The target is an ABC transporter from Bacillaceae, possibly just one domain of it.

Target sequence: MEVYEEWQDKLDKDEWYFSNSFESITKEMTSEEAFNYIPNVIEILFRLDDDYLVWETLYFLIELYGIADTTQIHPSLESNWSVLTTHIKKFNDSYATPFKELKNHLRIRK

Starting minibinder sequence: SEERRLLSVALYIVHRVRQIAPSMPVSFEVEVEDGRWYVTLELGGVRVRVPADELPEFARRYLAALERQ

All structures and outcomes here are computed, with each mutation's effect inferred from a predicted complex rather than measured.

Round 1 makes two mutations in the binder's first helix, R to A at position 4 and S to N at position 8. The pair is strongly disfavored by the calculation. In the starting design, R4 forms a salt bridge with target E56 and rests against target Y59, while S8 touches target W55 and makes a backbone hydrogen bond to target Y52. The mutant has no reliably predicted placement on the target. Losing the charge pair or crowding the small serine's site could each be responsible. The starting design remains the parent.

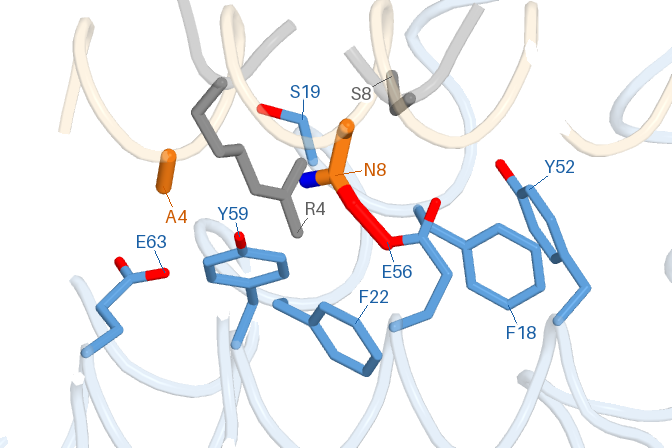
R to A at position 4 and S to N at position 8, with old side chains in gray, new ones in orange and target residues, including Y52, E56 and Y59, in blue. The close-ups each come from a single predicted structure, whose polar contacts are dashed; the text goes by what most predictions agree on, which may be fewer bonds.

Round 2 changes E to L at position 2 and L to M at position 11, both in the first helix, and comes out ahead in the prediction. Position 2 has no steady target contact either way. M11 lies against target Y52, W55 and Y95 as the leucine did, though without the backbone hydrogen bond to Y95. Flexible methionine may fit this aromatic patch better, but neither mutation is tested alone.

Elsewhere, binder R5 gains contact with target S19 and a hydrogen bond to target N20. Binder S8 trades its contact with target W55 for a hydrogen bond to target E56, and binder H15 stops packing against target W7 and D50. Both mutations carry forward.

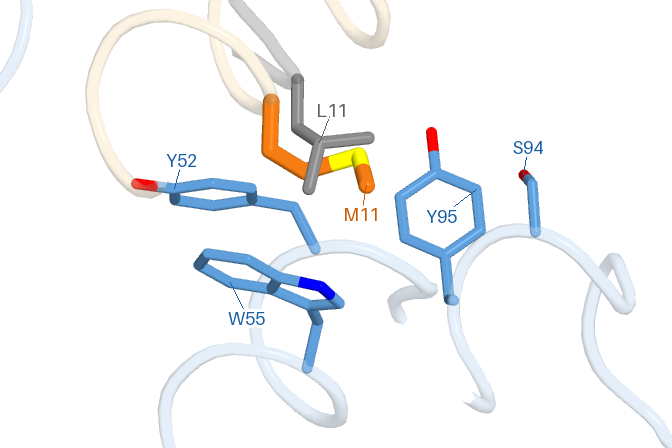
L to M at position 11, beside target Y52, W55, S94 and Y95.

Round 3 tries V to L at position 14, also in the first helix. The result is expected to be a stronger binder than the parent. Neither residue contacts the target consistently, but binder R16 gains a salt bridge with target D12, a pairing also seen in the starting design. The benefit may be indirect, since leucine generally suits a helix better than beta-branched valine does. This design becomes the parent.

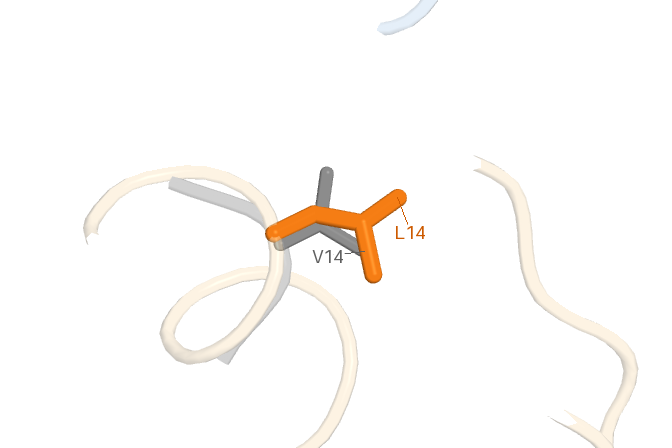
V to L at position 14, with no target residue close enough to be drawn.

Round 4 mutates H to Y at position 15 and falls far behind in the prediction. From the first helix, the parent's H15 hydrogen bonds to target D50 and Y95 and sits against target Y52 and Y95. Tyrosine touches target W7 and Y52 but makes neither hydrogen bond. Its longer side chain probably cannot put a polar group where the compact imidazole does, so histidine stays.

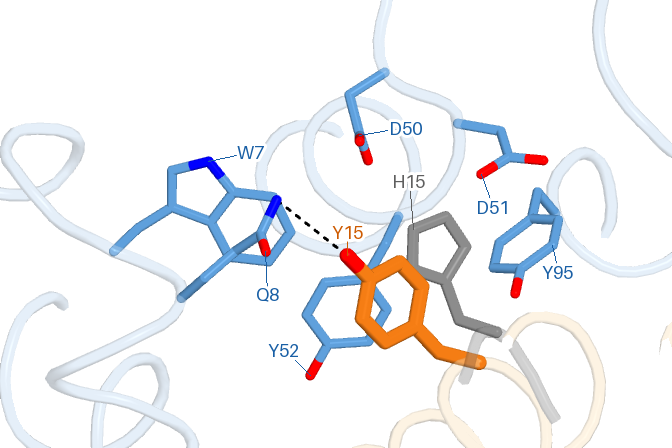
H to Y at position 15, among target W7, D50, Y52 and Y95.

In round 5, the mutation is R to V at position 16, which the calculation heavily disfavors. Arginine reaches from the first helix to form a salt bridge with target D12, whereas short, uncharged valine finds no lasting partner. Binder H15 also loses its hydrogen bonds to target D50 and Y95, and binder M11 loses contact with target Y95. New contacts from binder M11, H15 and R60 to target S94, D51 and E15, respectively, apparently do not compensate. The parent keeps R16.

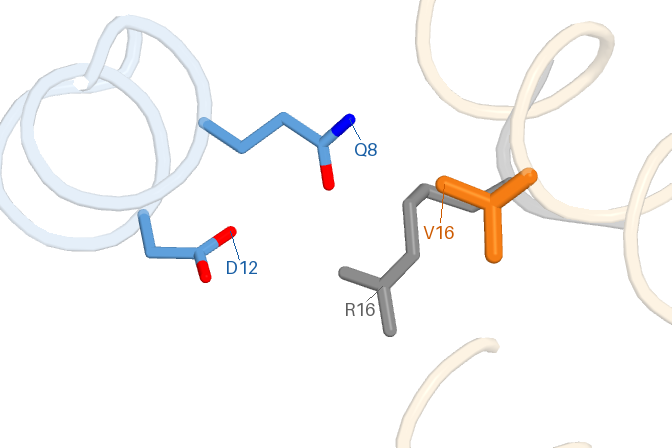
R to V at position 16, near target Q8 and D12.

Round 6 combines R to A at position 4 with H to F at position 15. This is expected to be a much weaker binder. In the parent, R4 pairs with target E56 and lies along target W55 and Y59. Alanine has neither that charge nor that reach, and phenylalanine's ring cannot make histidine's hydrogen bonds to target D50 and Y95. With no dependable structure for the mutant complex, the two effects cannot be separated. Neither mutation is kept.

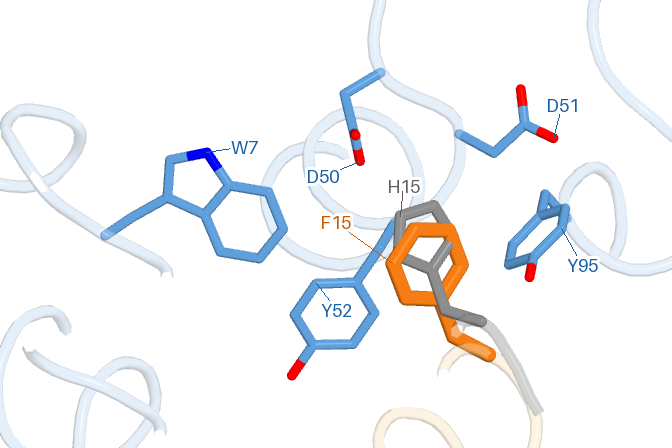
H to F at position 15, with target D50, Y52 and Y95.

Round 7 pairs R to I at position 4 with Y to K at position 12, and it comes out far behind in the prediction. The parent's Y12, midway along the first helix, nestles against target W7, L11 and Y52 and hydrogen bonds to target Q8 and D12. Lysine removes that ring, while isoleucine removes the charge that pairs with target E56. Either could matter, but the modelled complex is too uncertain to show new contacts. The parent is unchanged.

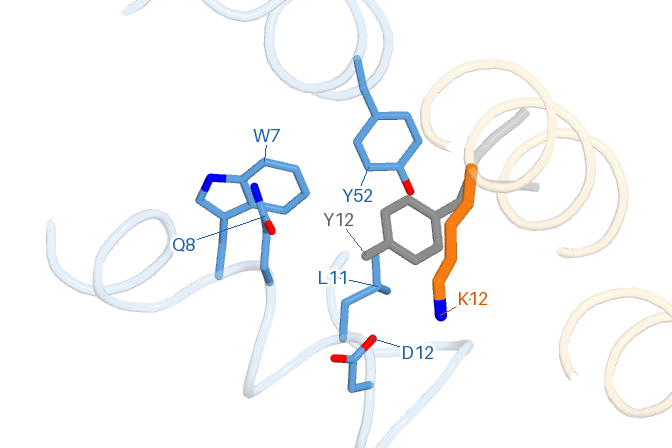
Y to K at position 12, surrounded by target W7, Q8, L11, D12 and Y52.

Round 8 makes the single mutation Y to R at position 12. The calculation disfavors it by a wide margin. Arginine still touches target L11 and Y52, but loses target W7 and the hydrogen bonds to target Q8 and D12. Binder S8 also loses its backbone hydrogen bond to target Y52. A positive charge might look attractive near target D12, yet no salt bridge appears, suggesting that the site prefers a flat ring with a polar tip. Y12 stays.

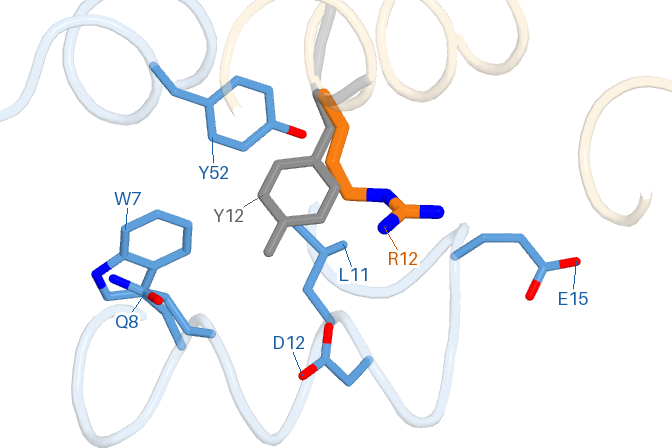
Y to R at position 12, near target W7, L11, D12, E15 and Y52.

Round 9 introduces L to R at position 7 and H to F at position 15. A much weaker binder is expected. The parent's L7, in the first helix, rests on target W55, so arginine puts a charge at a hydrophobic contact. Phenylalanine again removes the ring nitrogens available to target D50 and Y95. No trustworthy binding arrangement emerges to support either explanation, and both mutations are dropped.

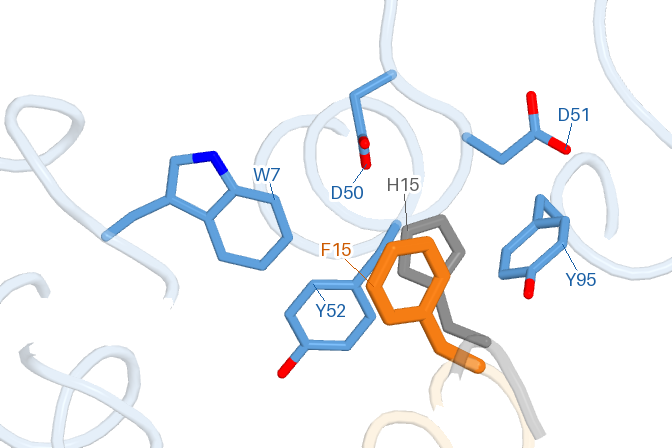
H to F at position 15, alongside target W7, D50, D51, Y52 and Y95.

Round 10 changes H to N at position 15 and R to I at position 18, landing far behind the parent in the prediction. N15 keeps contact with target Y52 and the hydrogen bond to target Y95, but not the bond to target D50. Further along the helix, I18 still touches target Y95 but gives up arginine's hydrogen bonds to target S94 and Y95. Binder Y12 loses contact with target W7, while binder L7 picks up target Y59. The thinner polar network plausibly explains the drop, though each mutation's share is unknown. Neither carries forward.

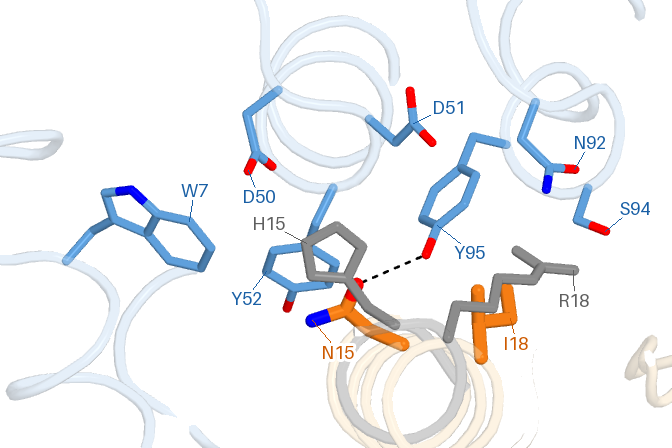
H to N at position 15 and R to I at position 18, near target D50, Y52, S94 and Y95.

Round 11 tests Y to L at position 12, and it is disfavored by the calculation. Leucine preserves contact with target L11 and Y52, but misses target W7 and the hydrogen bonds to target Q8 and D12. Binder H15 also loses its bond to target D50. The setback is smaller than with arginine, perhaps because a neutral side chain suits this partly hydrophobic site better than a charged one. The parent retains tyrosine.

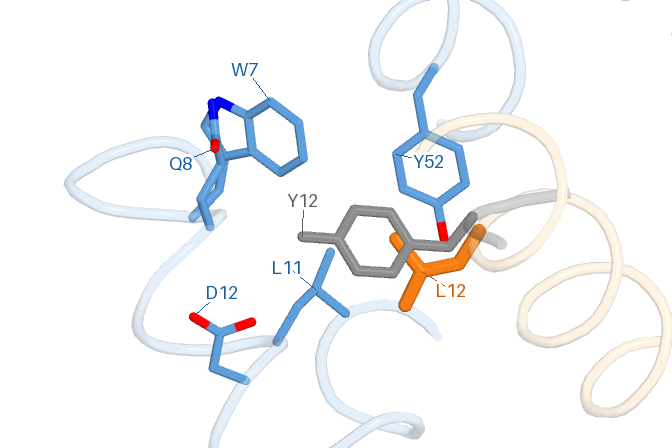
Y to L at position 12, with target W7, Q8, L11, D12 and Y52.

Round 12 brings together S to V at position 8 and Q to N at position 19, both in the first helix. The prediction puts this design far behind. In the parent, S8 has a backbone hydrogen bond to target Y52 and another hydrogen bond to target E56, while Q19 bonds to target Q8. Valine is bulkier than serine and lacks its hydroxyl, and asparagine has less reach than glutamine. These are only candidate causes, since the mutant cannot be placed with confidence. The parent stands.

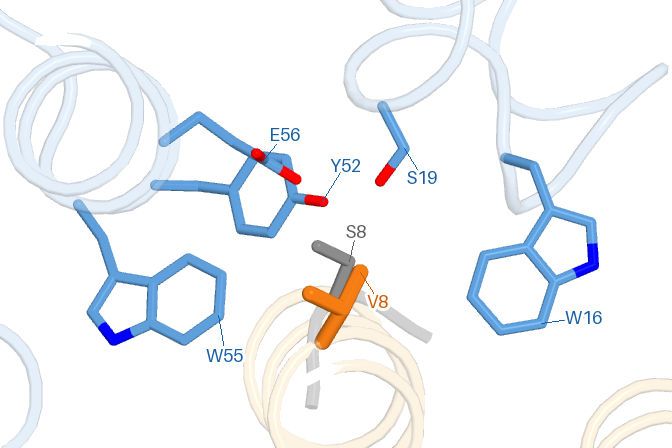
S to V at position 8, beside target W16, S19, Y52, W55 and E56.

Round 13 makes L to M at position 2 and H to D at position 15, giving what is expected to be a weaker binder. Position 2 still has no regular target partner. D15 keeps contact with target Y52 and a hydrogen bond to target Y95, but sets a negative charge beside target D50. Binder S8 loses its backbone bond to target Y52 and binder Y12 loses target W7, while binder R60 gains a salt bridge with target E15. Repulsion is a likely cost, although the contacts do not clearly explain why this fares less badly than tyrosine at position 15. Both mutations are discarded.

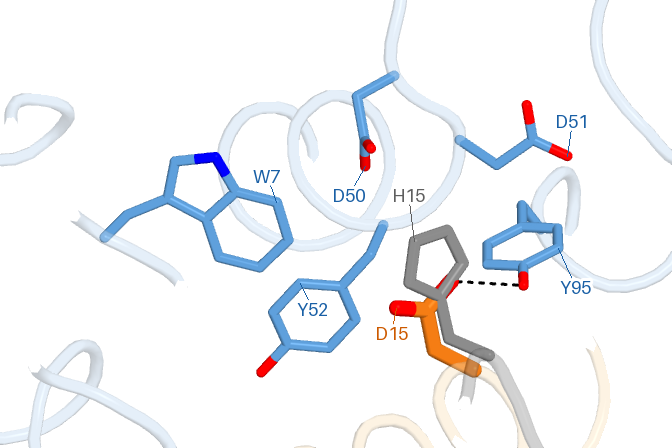
H to D at position 15, near target D50, D51, Y52 and Y95.

In round 14, R to M at position 4 comes with R to Q at position 5. The combination is sharply disfavored by the calculation. The parent's R4 forms a salt bridge with target E56, and its neighbor R5 forms one with target E23 while touching target W16 and S19 and hydrogen bonding to target N20. The mutant yields no reliable complex. Removing both positive charges opposite these glutamates is a reasonable explanation, and both arginines stay.

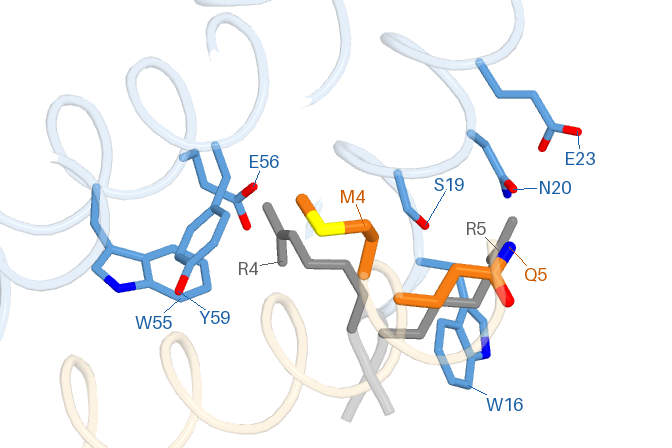
R to M at position 4 and R to Q at position 5, facing target W16, N20, E23, E56 and Y59.

Round 15 mutates P to A at position 56 and E to A at position 67, both in the binder's second helix. This pair is favored by the calculation. Proline sits against target E15, which A56 only grazes, and position 67 has no persistent target contact before or after. The contacts therefore do not explain the gain. Alanine's preference for helices might help the binder's own fold, but neither mutation can be credited alone. Both enter the new parent.

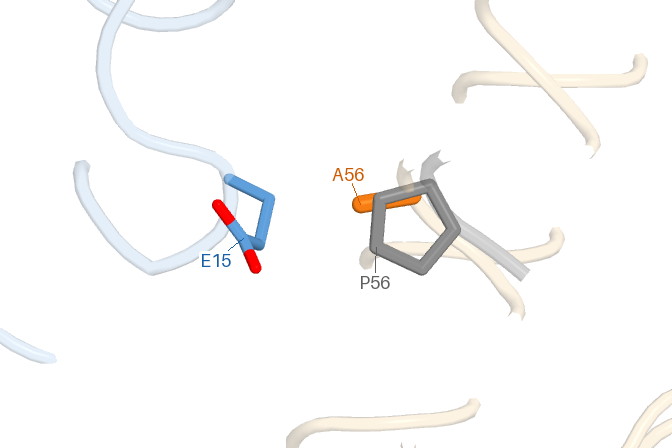
P to A at position 56, next to target E15.

Round 16 combines V to I at position 9 with Y to L at position 12 and comes out far behind in the prediction. From the first helix, I9 touches target E15 and W16 just as valine does. L12 keeps target L11 and Y52 but loses tyrosine's contacts with target W7, Q8 and D12. Binder S8 loses its backbone bond to target Y52, and binder H15 loses its bond to target D50 and its packing against target Y95. The drop exceeds that for leucine alone, so isoleucine may add a cost, though the parents differ. Neither mutation is kept.

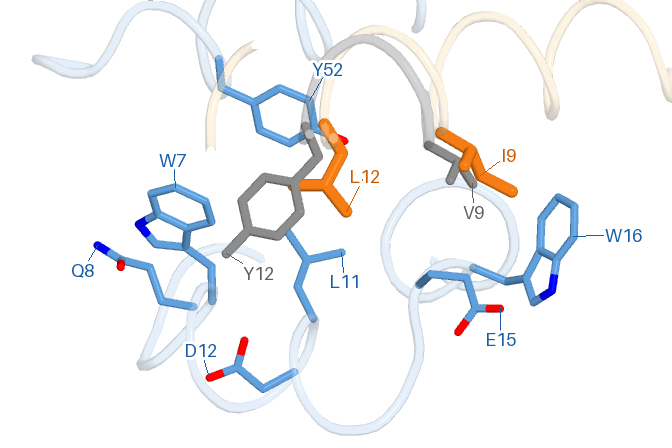
V to I at position 9 and Y to L at position 12, with target W7, L11, E15, W16 and Y52.

The best design is the one from round 15, which is expected to be a much stronger binder than the start. It carries E to L at position 2, L to M at position 11, V to L at position 14, P to A at position 56 and E to A at position 67.

Final sequence: SLERRLLSVAMYILHRVRQIAPSMPVSFEVEVEDGRWYVTLELGGVRVRVPADELAEFARRYLAALARQ

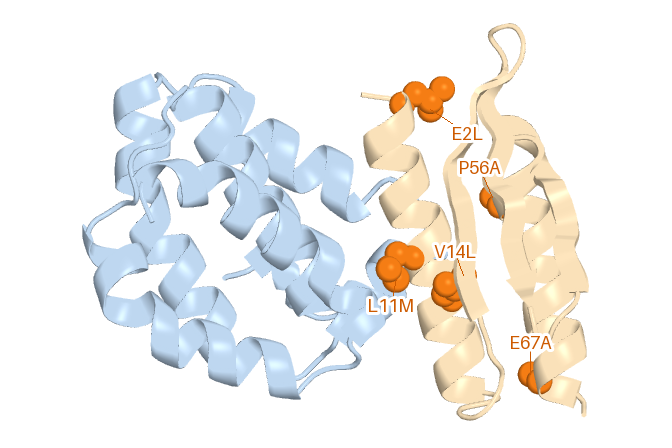
The whole final complex, with the target in pale blue, the binder in pale orange and side chains that differ from the start as orange spheres.

For this target, the predictions favor a binder helix that covers the aromatic surface while pairing with the acidic residues around it. The clearest preferences, each backed by a single mutation, are at binder positions 12, 15 and 16. Tyrosine at 12 combines packing against target W7, L11 and Y52 with hydrogen bonds to target Q8 and D12. Histidine at 15 links target D50 and Y95, and arginine at 16 pairs with target D12.

With less certainty, because they were only mutated in pairs, the predictions favor arginines at binder positions 4 and 5 opposite target E56 and E23, a small polar serine at 8, hydrophobic L7, V9 and M11, and long hydrogen-bonding side chains at 18 and 19. Away from the main contacts, they favor helix-friendly residues: leucine at 14 and, taken together, alanines at 56 and 67. They argue against neutralizing the binder's interface arginines, giving up the ring at position 12, or replacing the histidine at 15 with a larger aromatic or an acid.